The target is small ribosomal subunit protein bS6 from Actinomycetota.

Target sequence: MTKGGDAVLRQYELMTIHRPELTEGEYQQKVSELSEFLANQGAVNHETDSWGKRRLAYKIDHVSEGYYTVSRFESAPAAVDALRRVLSLADDVLRHKVVRPES

Starting minibinder sequence: QSLREEMREMVKEARELVKAVKGADEEEAKKLEKMLKKLEEMAENFDEEGYEEFIFIFMRLTFRGRRVLRKAAQ

This is the structural model for those sequences.
Amino acid sequence: MTKGGDAVLRQYELMTIHRPELTEGEYQQKVSELSEFLANQGAVNHETDSWGKRRLAYKIDHVSEGYYTVSRFESAPAAVDALRRVLSLADDVLRHKVVRPES
Amino acid sequence: QSLREEMREMVKEARELVKAVKGADEEEAKKLEKMLKKLEEMAENFDEEGYEEFIFIFMRLTFRGRRVLRKAAQ
């Protein structure tokens, strides 16, 4: 897949919001599993900030919460494709967004 | 009102972080100041539809700023 030396690694930032029904322990386990997934895909220099559970404001009828996580890693683009697929299929992930930090 | 106040508190937190980053890495601080200005505009021109984007910008700014400070402390 990747060509040019061992790999062409690019920097990415990942933002996720997990379901508020998770306990703090369950949430932290999910974050750890994501880190392991990225490492298995060849990602390096993975750094994560867990914000914990925070309120999401909706329109006046609703107040909701979610667990916010932001991380940075370096990987081949194929790892990001795999990451997006896994996050899209995860029942406990409300939102995810992967961007390149220079954008 | 409570959402708007929450956004204002986040902007205040972000501003303090950028100030701290400026003392450690002026080049990175300049990049964060651009993000901070965007957060300030969004908080002043409150729009509930824009709240998710506001949060993501705040998350990125905070993460990058903390990262700079962590590296400076090593």

All structures and binding outcomes described here are computed predictions, not measurements.

## Variant 1: Glu52→Leu

Binder Glu52, in helix 3, forms a salt bridge with target Arg95. What happens when leucine removes its charge?

The substitution is predicted to be harmless, but brings no gain and is not kept. Leu52 still rests against Arg95, so nonpolar contact may make up for the lost bridge.

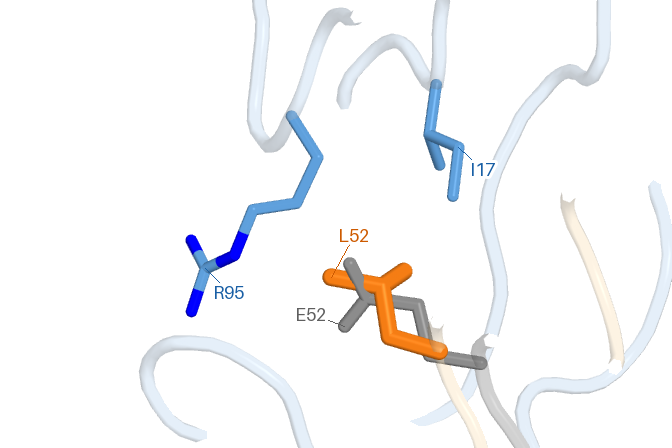
Glu52→Leu is shown with the old side chain gray, the new one orange, and target Ile17 and Arg95 blue. Dashes in these pictures mark polar contacts in a single prediction; the discussion ignores those that don't recur across predictions.

## Variant 2: Lys71→Gln

Binder Lys71 makes no lasting contact with the target. Does glutamine change anything?

The predicted effect is neutral, and the parent sequence stands. Gln71 also stays free of the target, which probably explains this, although binder Arg70 loses its salt bridge to target Asp49.

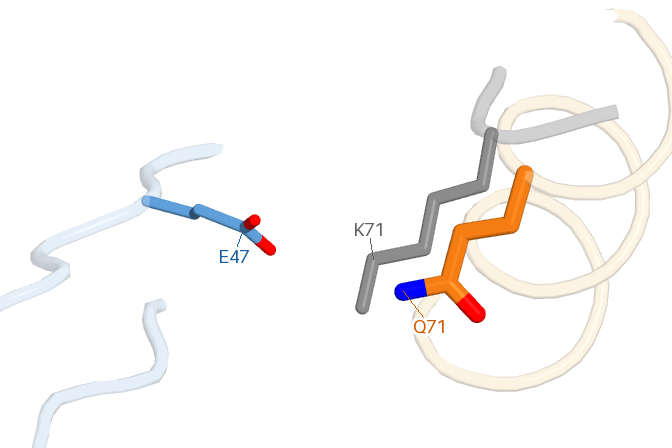
Lys71→Gln is shown with target Glu47.

## Variant 3: Met59→Pro

Midway along helix 3, binder Met59 touches target strand residues Met15, Trp51, Tyr68 and Val70. How does proline fare here?

It is predicted to be harmful, so methionine stays. Pro59 misses Val70, and binder Ile55 loses target Tyr68. Proline is short and lacks a backbone hydrogen-bond donor, so it likely underfills the site and strains the helix.

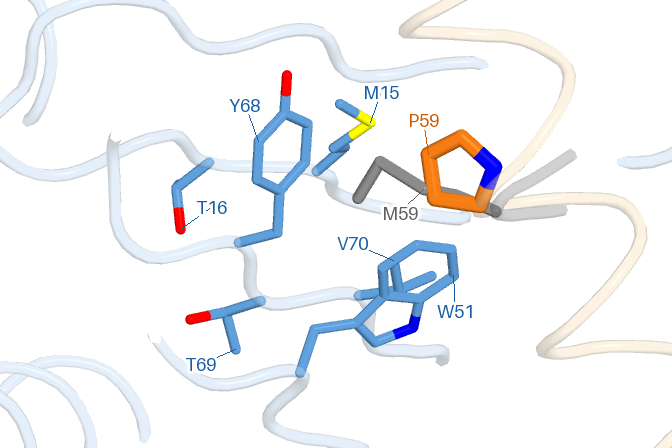
Met59→Pro appears among target Met15, Trp51, Tyr68 and Val70.

## Variant 4: Phe58→Ile

Binder Phe58 lies against target Trp51. What follows from exchanging its ring for isoleucine?

The exchange is modelled as harmless, though not adopted. Ile58 only grazes Trp51, and the bridge from binder Arg70 to target Asp49 disappears again, suggesting that neither contact is essential.

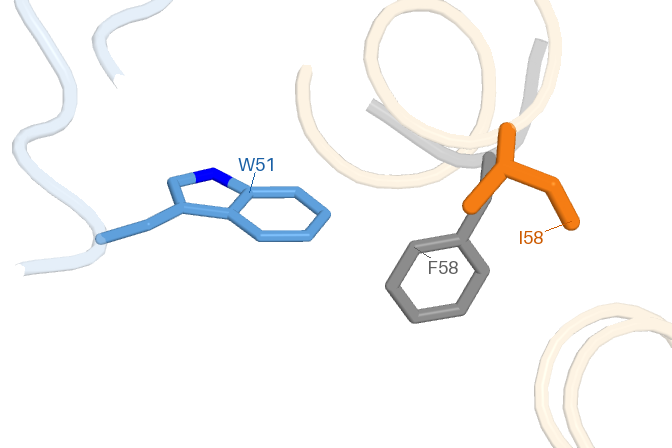
Phe58→Ile is drawn beside target Trp51.

## Variant 5: Phe56→Ile, Arg66→Tyr, Arg67→Asp

Binder Phe56 contacts target Met15, Ile17 and Lys97. Binder Arg66 and Arg67 pair with target Asp49 and Glu47 respectively, with Arg67 also against target Arg72. What do the three substitutions do together?

The combination is predicted to be harmful and is dropped. Ile56 retains only Lys97, Tyr66 has no stable partner, and Asp67 bridges to Arg72 but sits near the like-charged Glu47. Lost hydrophobic contact and altered charge pairing could both contribute.

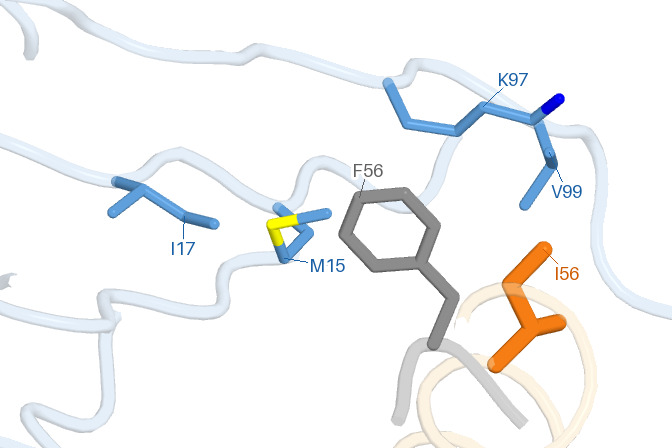
Phe56→Ile is shown with target Met15, Ile17, Lys97 and Val99.

## Variant 6: Phe63→Leu

Binder Phe63 covers target Asp49, Val70, Ser71 and Arg72. How does the smaller leucine compare?

Leucine is predicted to be helpful and enters the parent sequence. It touches the same residues, but the binder shifts, bringing its Glu52 to target Met15, its Phe56 to target Val99, and its Leu3 from target Ala57 to Arg55. Some other contacts are lost, yet less bulk may let the helix settle better on the strands.

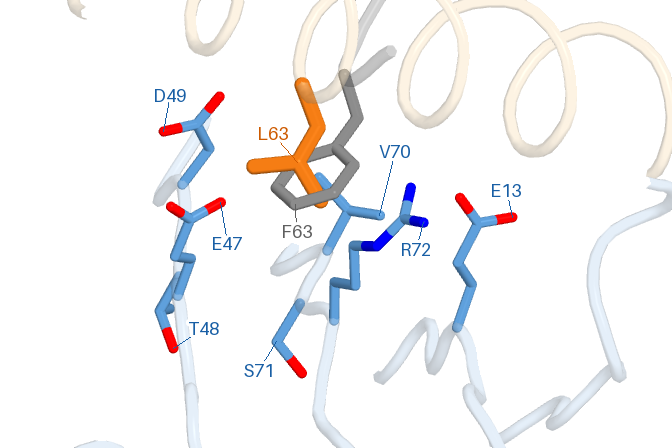
Phe63→Leu appears with target Asp49, Val70, Ser71 and Arg72.

## Variant 7: Glu6→Gln, Glu52→Ala, Phe56→Met

Binder Glu6, in helix 1, bridges to target Arg55, and binder Glu52 to target Arg95. Binder Phe56 now touches target Leu14, Met15, Lys97 and Val99. What if all three change?

The prediction is very harmful, and the parent sequence is retained. The binder cannot be placed reliably, so its contacts are unknown. Removing charge pairs and a ring together may cost too much, but no single substitution can be blamed.

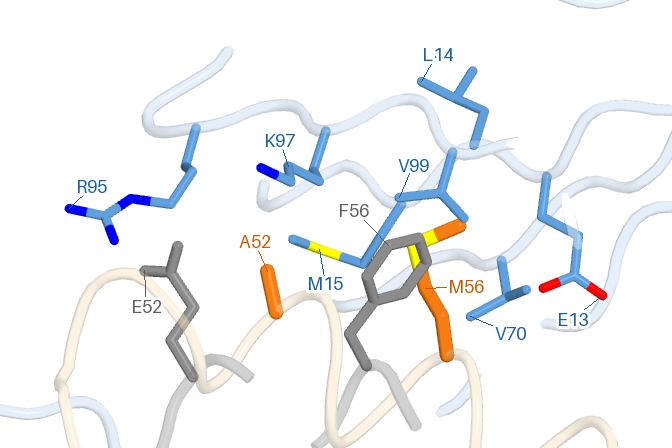
Phe56→Met and Glu52→Ala are drawn with target Met15, Arg95, Lys97 and Val99.

## Variant 8: Tyr51→Gln

Binder Tyr51 leans on Ala57 in a target loop. What does glutamine do in its place?

This variant is predicted to be harmful and is set aside. Gln51 only brushes target Ala57 and Tyr58, the binder moves, and its Glu6 loses the bridge to target Arg55. The ring probably helps brace the binder against this loop.

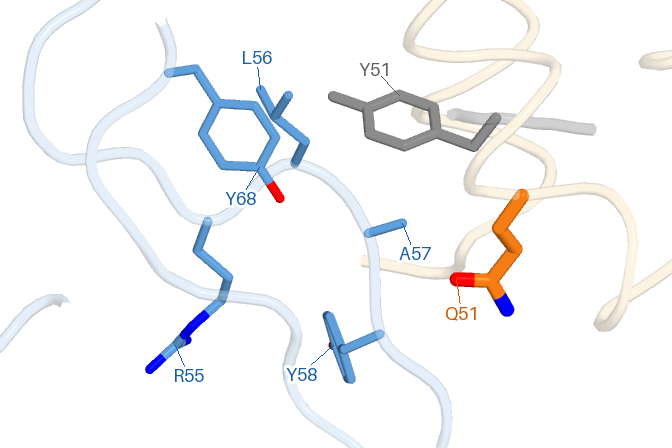
Tyr51→Gln is shown near target Arg55, Ala57 and Tyr58.

## Variant 9: Ile55→Met

Binder Ile55 meets target Tyr68. Does an unbranched methionine make a difference?

The substitution is predicted to be helpful and is carried forward. Met55 keeps Tyr68, while binder Glu52 gains contact with target Ile17 and binder Met59 with target Met15. A flexible side chain that suits helices may let its neighbors fit more closely.

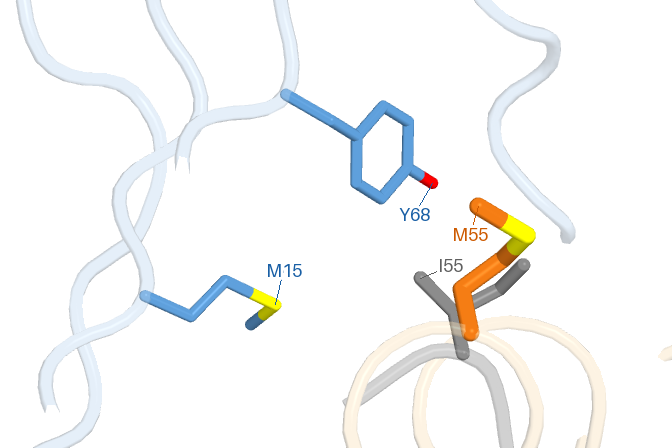
Ile55→Met appears with target Met15 and Tyr68.

## Variant 10: Arg64→Tyr

Binder Arg64 forms a salt bridge with target Glu13. What comes of placing tyrosine here?

The change is computed to be harmless, and the parent sequence keeps arginine. Tyr64 lies against target Arg72 instead, and binder Phe56 picks up target Glu13 and Leu14. These contacts plausibly offset the missing bridge.

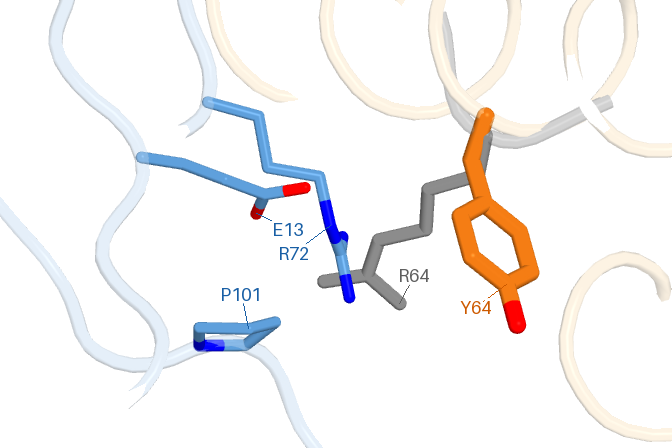
Arg64→Tyr is drawn with target Glu13, Arg72 and Pro101.

## Variant 11: Leu63→Tyr

Binder Leu63 sits against target Val70, Ser71 and Arg72. How is tyrosine received?

It is predicted to be very harmful, so leucine remains. Tyr63 hydrogen-bonds to target Glu47 and keeps Arg72, but leaves Val70 and Ser71. Binder Phe56 also loses target Val99, and binder Arg64 its bridge to target Glu13. Since phenylalanine could reach Val70 and Ser71, the added hydroxyl may be what displaces the ring.

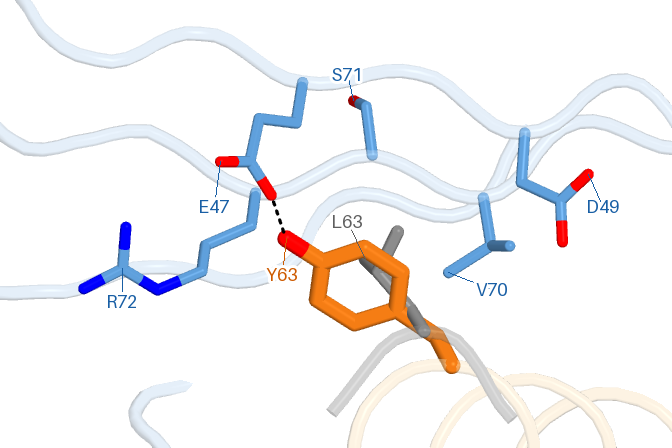
Leu63→Tyr is shown with target Glu47, Val70, Ser71 and Arg72.

## Variant 12: Glu49→Pro, Tyr51→Phe, Phe56→Met

Binder Glu49 skims target Ala57, binder Tyr51 now contacts target Arg55, and binder Phe56 meets target Met15, Lys97 and Val99. What results from replacing all three?

Together they are predicted to be very harmful, and none is kept. No dependable binding arrangement emerges. Proline may disturb the start of helix 3, and Phe56→Met recurs from variant 7, but neither is tested alone.

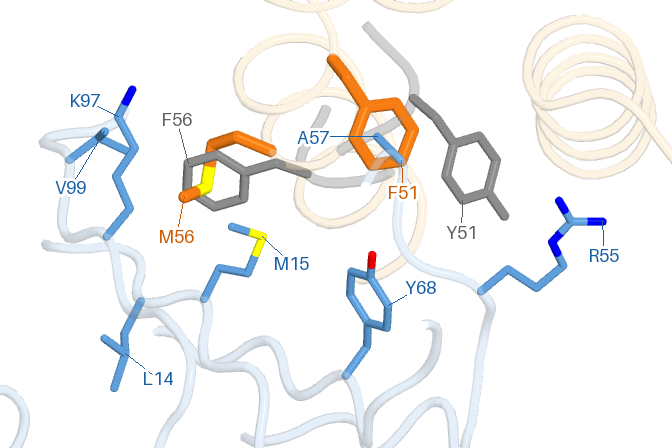
Phe56→Met and Tyr51→Phe appear with target Met15, Arg55, Lys97 and Val99.

## Variant 13: Glu28→Leu, Met55→Ile, Val68→Ala

Binder Met55 touches target Tyr68, whereas binder Glu28, in helix 2, and Val68 have no consistent target partner. How does this set fare?

The modelled effect is very harmful, leaving the parent sequence unchanged. Ile55 still meets Tyr68, but binder Leu3 and Tyr51 lose target Arg55, and binder Glu52 loses target Ile17. Undoing variant 9 probably explains part of the loss. The other substitutions might unsettle the binder's fold, which these contacts cannot show.

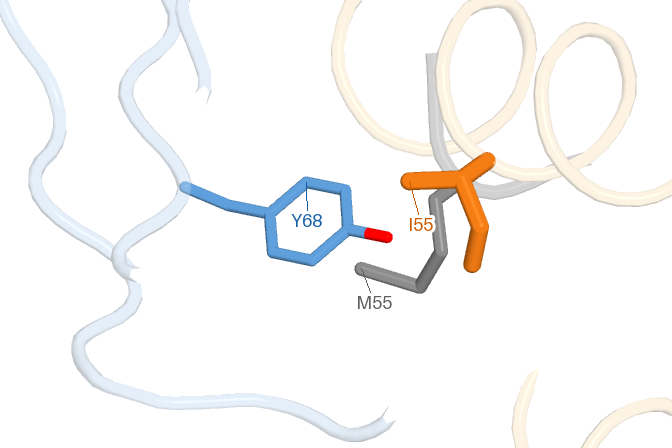
Met55→Ile is drawn beside target Tyr68.

## Variant 14: Arg64→Trp

Binder Arg64 still pairs with target Glu13. What does tryptophan do here?

Tryptophan is predicted to be harmful and is not adopted. Like the harmless tyrosine, it trades the bridge for contact with target Arg72, so the contacts do not explain the difference. Its larger ring may be harder to accommodate.

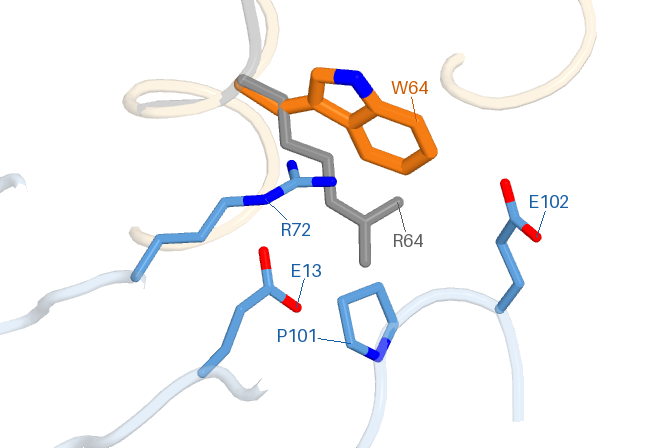
Arg64→Trp is shown with target Glu13, Arg72, Pro101 and Glu102.

## Variant 15: Thr62→Val, Arg64→Tyr, Arg67→Ile

Binder Thr62 touches target Trp51, binder Arg64 bridges to target Glu13, and binder Arg67 bridges to target Glu47 beside target Arg72. What happens when all three become less polar?

The set is predicted to be helpful and joins the parent sequence. Val62 keeps Trp51, Tyr64 meets Arg72, and Ile67 rests against Glu47. Less repulsion near Arg72 and a more hydrophobic partner for Trp51 are plausible reasons. Tyr64 alone was neutral, so the gain appears to need at least one of the others.

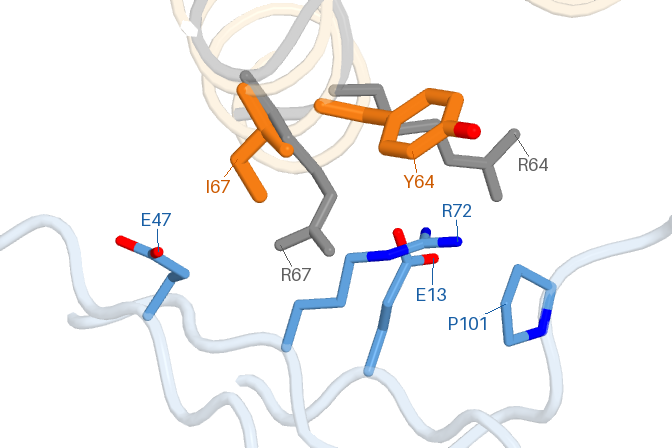
Arg67→Ile and Arg64→Tyr appear with target Glu13, Glu47 and Arg72.

## Variant 16: Phe58→Tyr

Binder Phe58 remains against target Trp51. Does adding a hydroxyl matter?

The addition is predicted to be harmless but is not carried forward. The ring keeps Trp51, which likely accounts for the tolerance, although binder Glu53 loses a salt bridge to target Lys97.

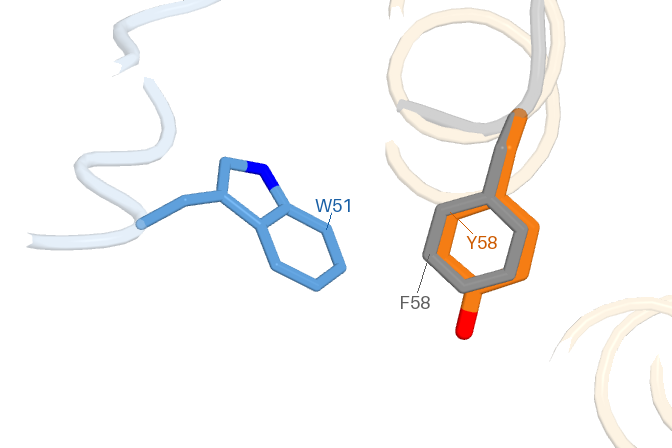
Phe58→Tyr is drawn beside target Trp51.

## Variant 17: Met59→Tyr

Binder Met59 lies among target Met15, Trp51, Tyr68 and Val70. How does an aromatic ring compare?

The prediction is harmful, and methionine is retained. Tyr59 loses Met15 while keeping the rest; binder Glu52 also loses Met15, and binder Phe56 loses target Leu14. A rigid ring probably follows this surface less well than methionine.

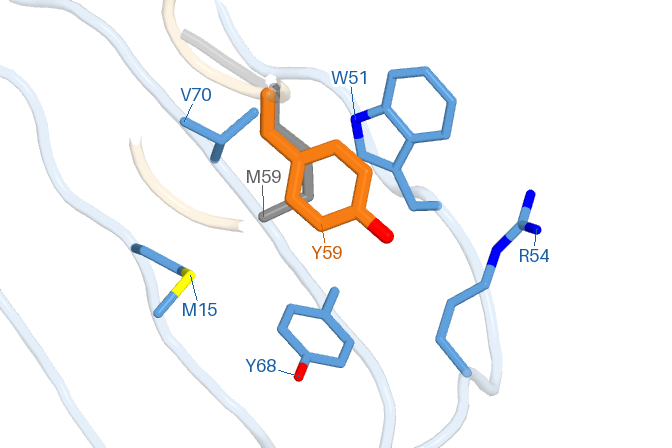
Met59→Tyr is shown among target Met15, Trp51, Tyr68 and Val70.

## What the predictions favor

The best design is variant 15, which carries Ile55→Met, Thr62→Val, Phe63→Leu, Arg64→Tyr and Arg67→Ile and is predicted to bind far better than the starting design.

Final sequence: QSLREEMREMVKEARELVKAVKGADEEEAKKLEKMLKKLEEMAENFDEEGYEEFMFIFMRLVLYGRIVLRKAAQ

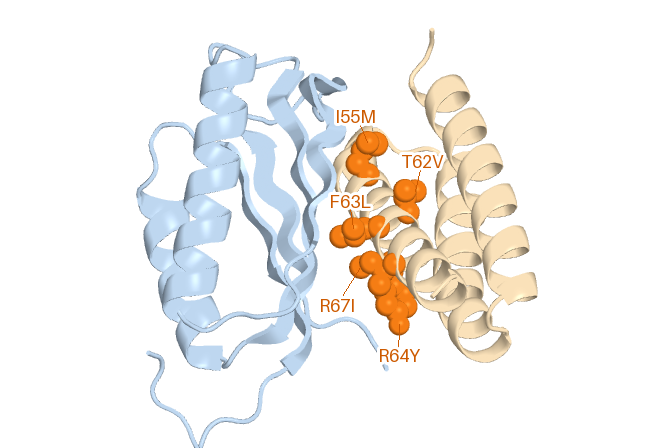
The final complex shows the target in pale blue, the binder in pale orange and the substituted side chains as orange spheres.

The predictions favor a helix that lays hydrophobic side chains across the target's strands: flexible methionines at binder positions 55 and 59, by target Tyr68, and a compact leucine at 63, by target Val70. Binder Tyr51 appears to steady the contact around target Arg55. Binder Phe56 also seems worth keeping, although it was only ever replaced alongside other residues.

Around this center, the favored design keeps salt bridges from binder Glu6, Arg60 and Arg66 to target Arg55, Glu13 and Asp49 respectively, and takes binder Val62, Tyr64 and Ile67 as a group. Binder positions 52, 58 and 71 tolerate the single substitutions tried. The predictions argue against glutamine at binder position 51, proline or tyrosine at 59, tryptophan at 64 and especially tyrosine at 63.